# Nanobody substitutions against a Planococcaceae RelE family toxin

The target was a type II toxin-antitoxin system RelE family toxin from Planococcaceae.

Target sequence: MLKILLDKQPRKFLQKQEKSVQLRIYNALQGLKEIPPVGDIRKMQGRQDSYRLRVGTYRAIYTIDYVSETVHILTIDNRGSIY

Starting nanobody, numbered sequentially along the chain: QVQLVESGGGPVEAGGSLRLSCAASGRTSSIKLMAWFRQAPGKEREFLSVLVWSSGRASIADSVKGRFTMSRDPAKITVYLQMNGLKPEDTAVYYCAASSSSFFNVGYSDGESLDWGQGTQVTVSS

A model of the two together, with the target as the first chain:
Amino acid sequence: MLKILLDKQPRKFLQKQEKSVQLRIYNALQGLKEIPPVGDIRKMQGRQDSYRLRVGTYRAIYTIDYVSETVHILTIDNRGSIY
Amino acid sequence: QVQLVESGGGPVEAGGSLRLSCAASGRTSSIKLMAWFRQAPGKEREFLSVLVWSSGRASIADSVKGRFTMSRDPAKITVYLQMNGLKPEDTAVYYCAASSSSFFNVGYSDGESLDWGQGTQVTVSS
């Protein structure tokens, strides 16, 4: 029922990764389509309706909109990176 | 701002059915989503279903899909949870919730942004 929509930043971030990393993150994102979502999930501080999915050293910030039935992936980054 | 009153709980035999109601009052024009949760003693609160108020569309948690359904009566500003094929593990306090936001991370909400009812006890015996 739910579908995943990647914003511009997550799309660009994934395009730069090795294929094994792309697949690993992609598979983890599919867990967010479940009801309730499955994964290493935490609530974001100070942001209503936004949550964090961790995948190893990577994290994806997302929100779920039940009117559009969409999981919006807002950002993906690598927390193990100094930059 | 929104008051919610659940009803329809009680004892029921395994395999039986029960229909819960949740009537909303107060600032009901702000409601965008209505949801059902449950909490068994010593367990975390479990999401069961969410309904988009404007359309009446409902999403049901995978753990109860096929047995539970959610619906509404817009004239009474009331939502229902129809529970069929009840099992002892369905024993819990069932809670109704309302949100003025269309955004809701089911299963991970701590309830700070929701209006909650008082709960209604469902007890399923073998």

All structures and effects were computed by comparing predicted interfaces, and none was measured.

## The CDR3 loop

Step 1 was G107R, and the binder was predicted to be about unchanged in binding. Neither Gly107 nor Arg107 gave a convincing docked model, so there were no contacts to compare. The starting design remained the parent sequence, the best so far and the base for the next substitution.

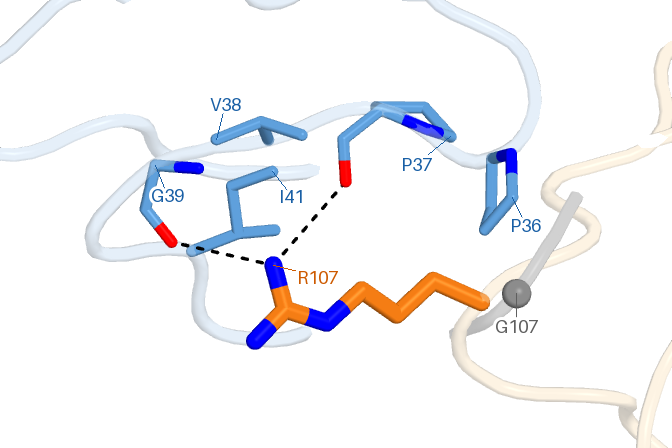
G107R near target Pro36, Pro37 and Ile41, with the old side chain gray, the new one orange and target residues blue. The close-ups each come from a single predicted structure, whose polar contacts are dashed; a bond that most other predictions lack is treated as absent in the text.

In step 2, the S99K change seemed to help predicted binding. With Ser99 the nanobody had no reliable placement, whereas Lys99 formed a salt bridge with the target's Asp49. A long, positive side chain reaching this carboxylate probably helped anchor CDR3. Lys99 joined the parent sequence.

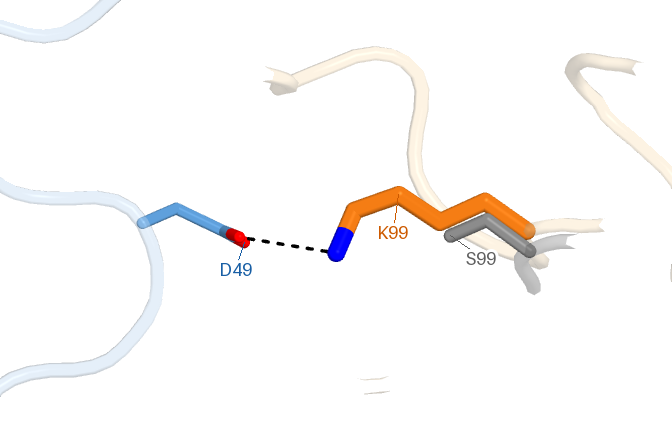
S99K with target Asp49.

The F104K binder of step 3 was a far weaker predicted hit than the parent sequence. Phe104 had rested against target Tyr66 while its backbone hydrogen-bonded to that of target Ile64. With lysine, the model no longer placed the binder reliably. A flexible, charged chain was presumably a poor replacement for a flat, nonpolar ring.

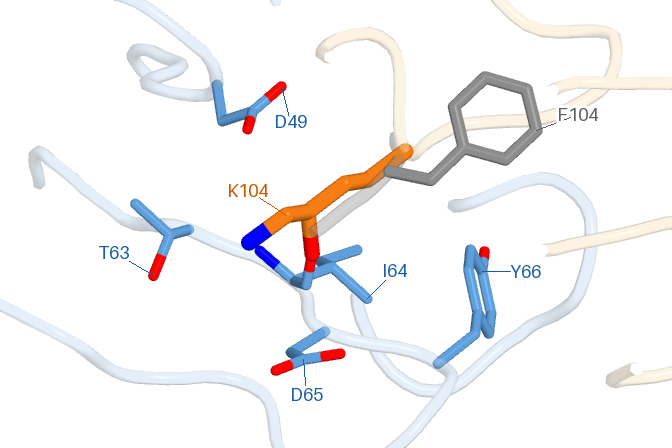
F104K with target Ile64, Asp65 and Tyr66.

For step 4, Y108F, the computed call was no real difference. Tyr108 had leaned on target Ile41 and Tyr51, with a backbone hydrogen bond to the latter. Phe108 lost that bond but kept both packing partners, suggesting that the hydroxyl was dispensable. The parent sequence kept Tyr108.

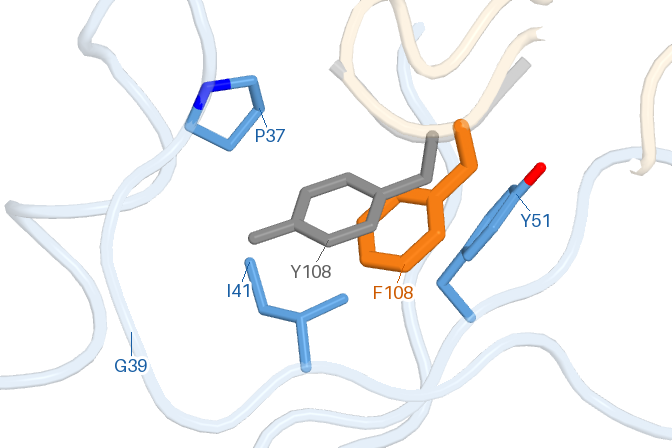
Y108F with target Ile41 and Tyr51.

Following V106S in step 5, the complex showed improved predicted binding. Val106 had contacted target Pro36 and Tyr66, while Ser106 touched only Pro36. Elsewhere, binder Arg57 and Tyr108 gained hydrogen bonds to the target backbone at Val67 and Ile41, respectively, and binder Asn105 stopped packing against target Tyr62. The smaller, unbranched serine may have let the loops settle differently. It was carried forward.

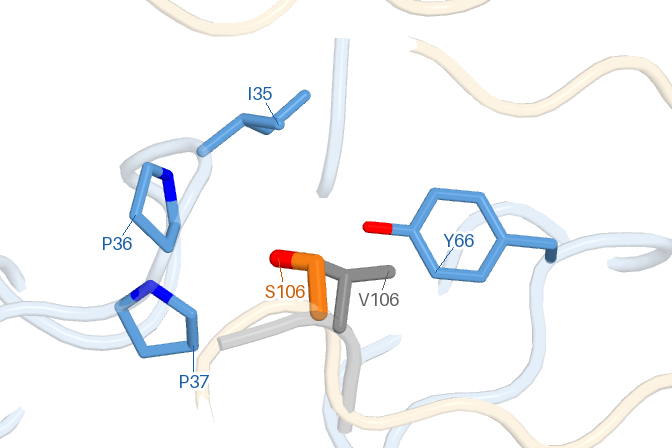
V106S with target Pro36 and Tyr66.

Predicted binding with S102M, step 6, worsened sharply. Ser102 had hydrogen-bonded to target Asp65, paired backbone to backbone with Tyr66 and sat against Val67. The methionine variant had no dependable binding mode. Methionine lacks the hydroxyl that suits a carboxylate, and its length may also have disrupted the close backbone approach.

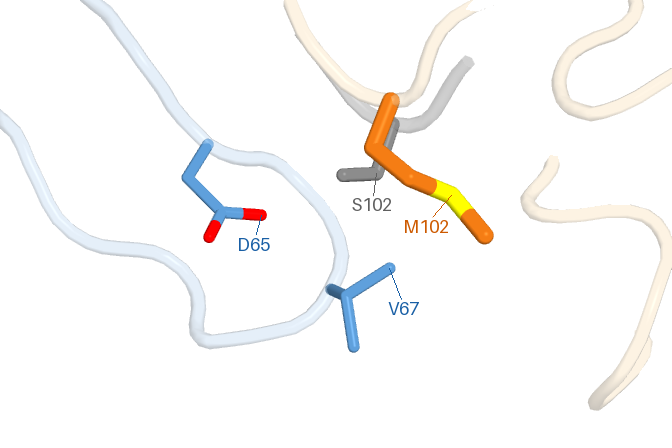
S102M with target Asp65 and Val67.

Carrying N105D in step 7, the binder was heavily impaired in predicted binding. Asn105 had packed against target Tyr51 and hydrogen-bonded to target Tyr62, but Asp105 left the docking uncertain. The two residues are nearly the same shape, so the likely cause was losing the amide's hydrogen-bond donor or putting a negative charge among aromatic rings.

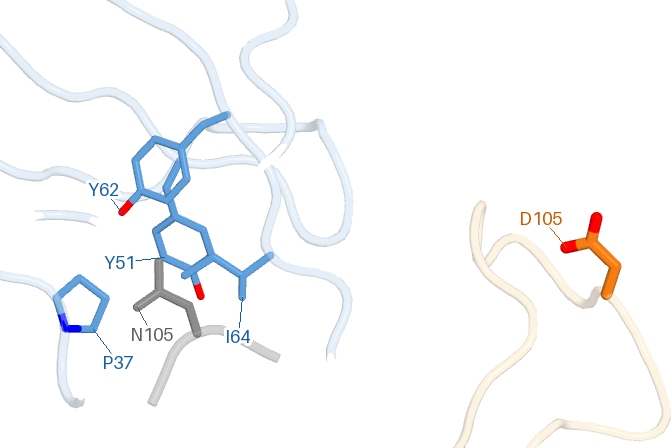
N105D laid onto the earlier design's pose, with target Tyr51 and Tyr62.

In step 8, the F104Y change seemed to hurt predicted binding badly. Phe104's contacts with target Ile64 and Tyr66 gave way to an unreliable model, although only a hydroxyl had been added. Since lysine had failed too, the site probably wanted a wholly nonpolar side chain and may have had little spare room.

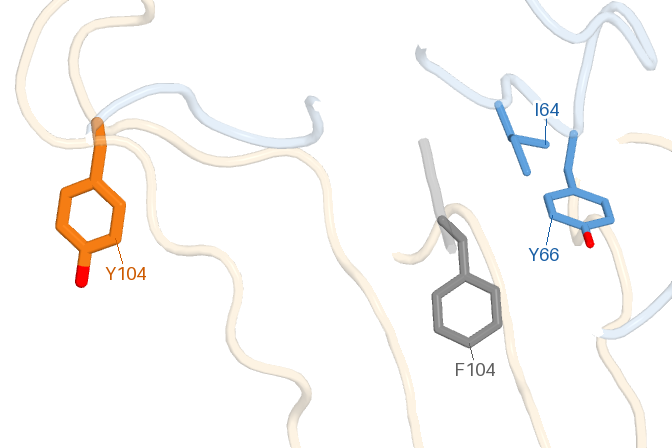
F104Y laid onto the earlier design's pose, with target Ile64 and Tyr66.

## CDR2

The S59F binder of step 9 was a stronger predicted hit than the parent sequence. Ser59 had only grazed target Ile35 and Tyr66, whereas Phe59 packed against both and against Glu69. Binder Arg57 lost its hydrogen bond to the backbone of target Val67, but covering a largely hydrophobic patch with a ring apparently outweighed that. The parent sequence now held S99K+V106S+S59F.

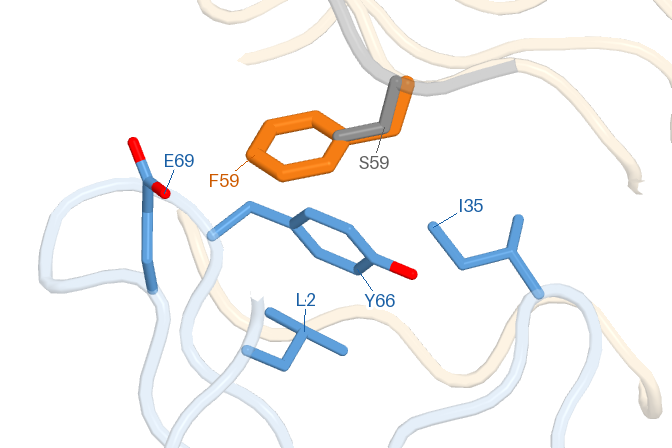
S59F with target Ile35, Tyr66 and Glu69.

## Back along CDR3

For step 10, S113N, the computed call was little difference. Ser113 and Asn113 both just brushed target Gln48. Exchanging small polar residues at the rim probably altered too little to matter, and Ser113 stayed.

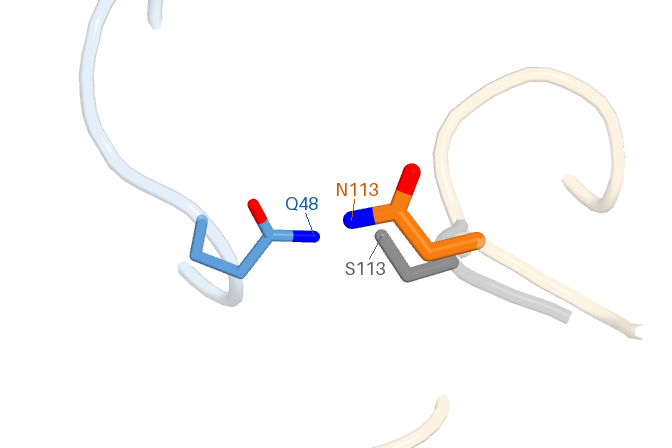
S113N with target Gln48.

Step 11 tried Y108F on the updated parent sequence, and the complex again showed essentially unchanged predicted binding. Here Tyr108 packed against target Tyr51, while Phe108 also reached Ile41 and Arg42. The wider contact brought no clear gain, so either ring appeared adequate, and tyrosine was retained.

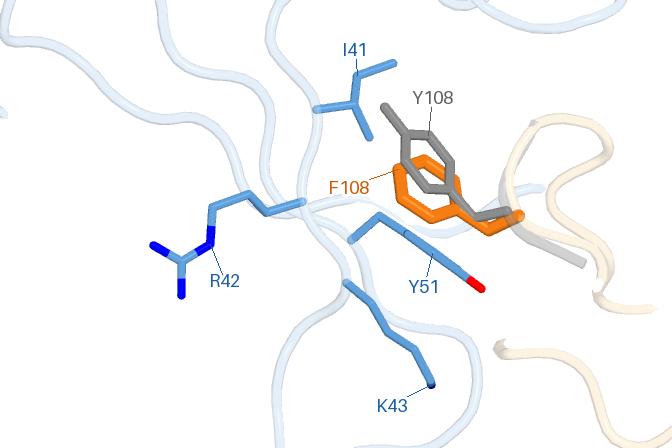
Y108F with target Ile41, Arg42 and Tyr51.

Predicted binding with S101G, step 12, worsened. Ser101 had lightly touched target Asp49, and Gly101 made no consistent contact. Binder Ser106 traded packing on target Pro36 for a hydrogen bond to Tyr66. Binder Asn105 gained packing on target Tyr62, and binder Tyr108 a backbone hydrogen bond to target Tyr51. Binder Glu112 lost both its hydrogen bond to Tyr51 and its unfavorable closeness to Asp49. These mixed changes did not clearly explain the drop, though glycine may have loosened the loop. Ser101 was kept.

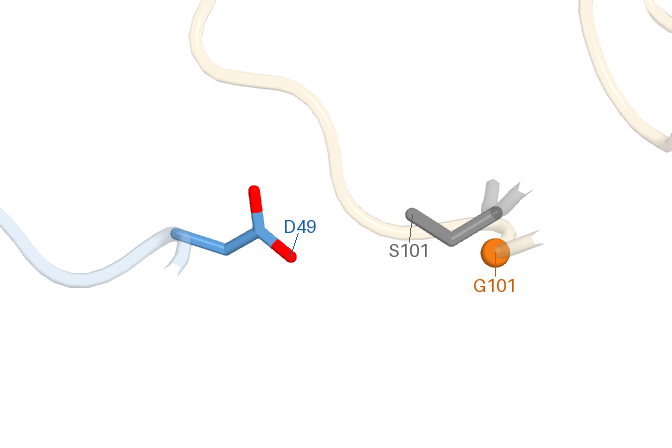
S101G with target Asp49.

Carrying G111Y in step 13, the binder was roughly unchanged in predicted binding. Gly111 had skimmed target Lys43 and Tyr51, and Tyr111 found no lasting partner. Binder Asn105 gained packing on target Tyr62, and binder Tyr108 packed against target Pro37 and hydrogen-bonded to its backbone. Binder Glu112 again lost its bond to Tyr51 and its proximity to Asp49. The gains and losses may have canceled, and the substitution was not adopted.

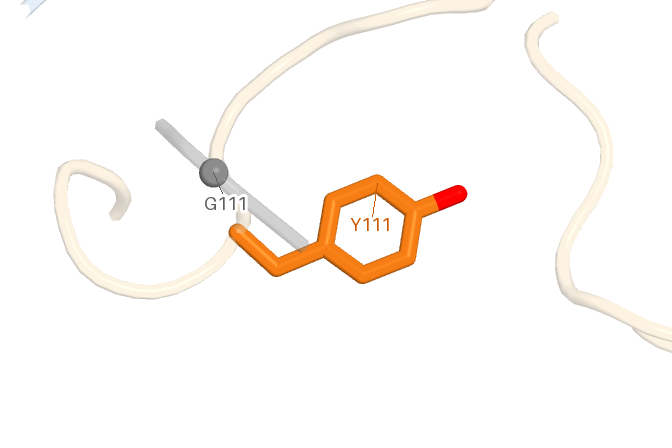
G111Y with the old binder laid onto the new pose and no target residue close enough to draw.

In step 14, the F103M change seemed to do little to predicted binding. Met103 lay against target Asp49, Thr63 and Asp65, just as Phe103 had. This position appeared to accept nonpolar bulk without requiring a ring. Phe103 remained.

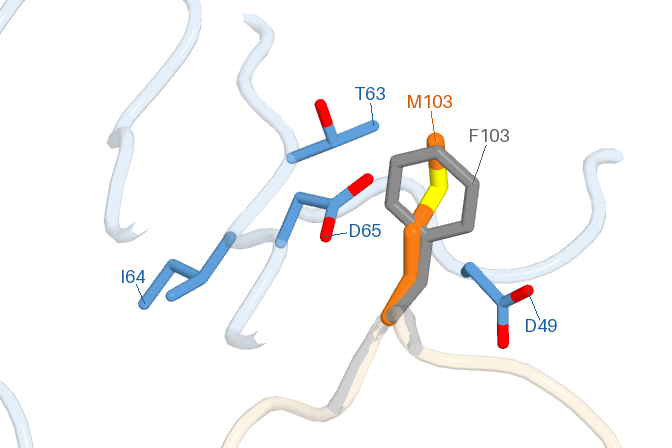
F103M with target Asp49, Thr63 and Asp65.

The F104R binder of step 15 was a much weaker predicted hit than the parent sequence. Phe104 had still been pairing with the backbone of target Ile64 and packing against Tyr66, and arginine left no trustworthy complex. Like lysine and tyrosine, it has a polar tip and a longer reach than phenylalanine, either of which could explain all three results.

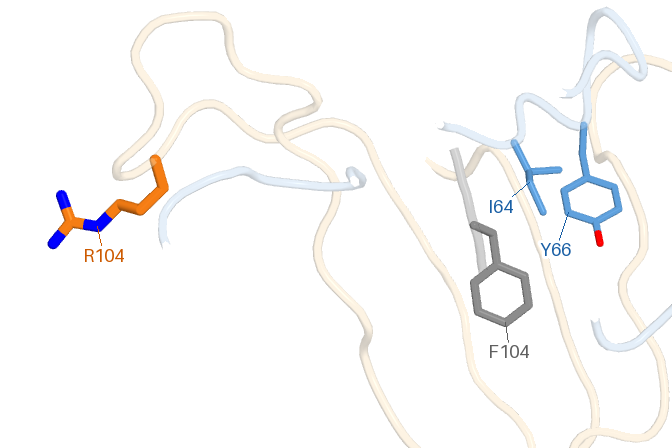
F104R laid onto the earlier design's pose, with target Ile64 and Tyr66.

## CDR1

For step 16, L33Y, the computed call was far worse. Leu33 had made only glancing contact with target Tyr66, yet with Tyr33 the model could not settle on a docking. So slight a contact did not explain the loss. The larger ring may have crowded the interface or disturbed CDR3.

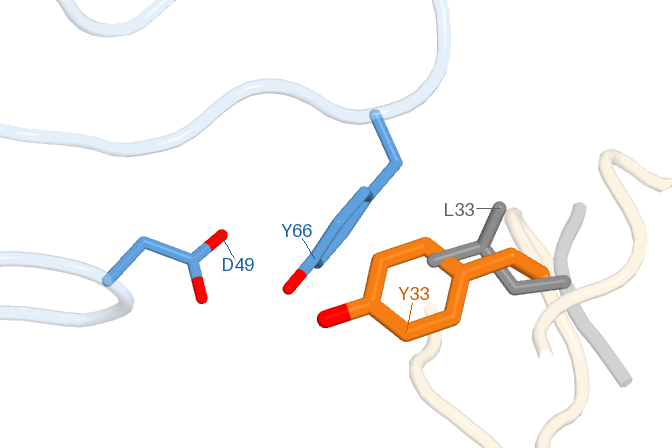
L33Y with target Asp49 and Tyr66.

## The whole interface

The best design carried S59F+S99K+V106S. It was predicted to bind far better than the starting nanobody, although confidence in its modelled interface was only moderate.

Final sequence: QVQLVESGGGPVEAGGSLRLSCAASGRTSSIKLMAWFRQAPGKEREFLSVLVWSSGRAFIADSVKGRFTMSRDPAKITVYLQMNGLKPEDTAVYYCAAKSSSFFNSGYSDGESLDWGQGTQVTVSS

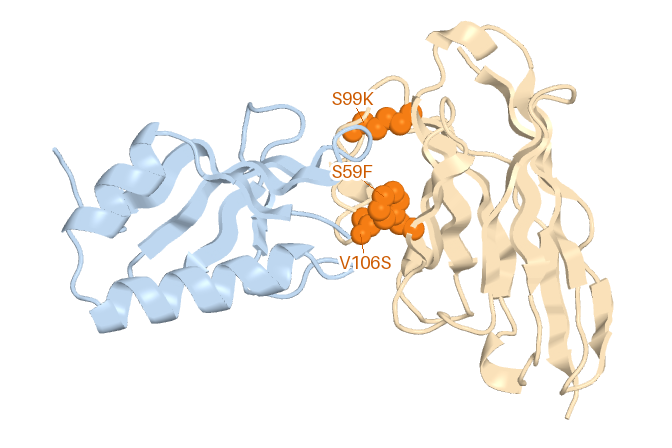
The final complex, with the target pale blue, the binder pale orange and the side chains changed by S59F+S99K+V106S as orange spheres.

The predictions favored a CDR3 that ran along the target's Ile64 to Val67 stretch, held by backbone hydrogen bonds from binder Ser102 and Phe104. They favored small, polar Ser102 beside target Asp65, nonpolar Phe104 against Tyr66, neutral Asn105 by Tyr51 and Tyr62, and positive Lys99 opposite Asp49. Beside target Pro36, serine suited binder position 106 better than valine.

They also favored hydrophobic cover for target Ile35 and Tyr66. Binder Phe59 touched both, supported by framework Phe47 on Ile35 and by CDR2 Val50 and Val52 on Tyr66, while binder Arg57 formed a salt bridge with target Glu69. Binder position 103 accepted phenylalanine or methionine, position 108 accepted tyrosine or phenylalanine, and the substitutions tried at 111 and 113 mattered little.

On these predictions, the things to avoid in the binder were a polar or charged tip at 104, a long nonpolar chain at 102, aspartate at 105, glycine at 101 and a bulky tyrosine at 33.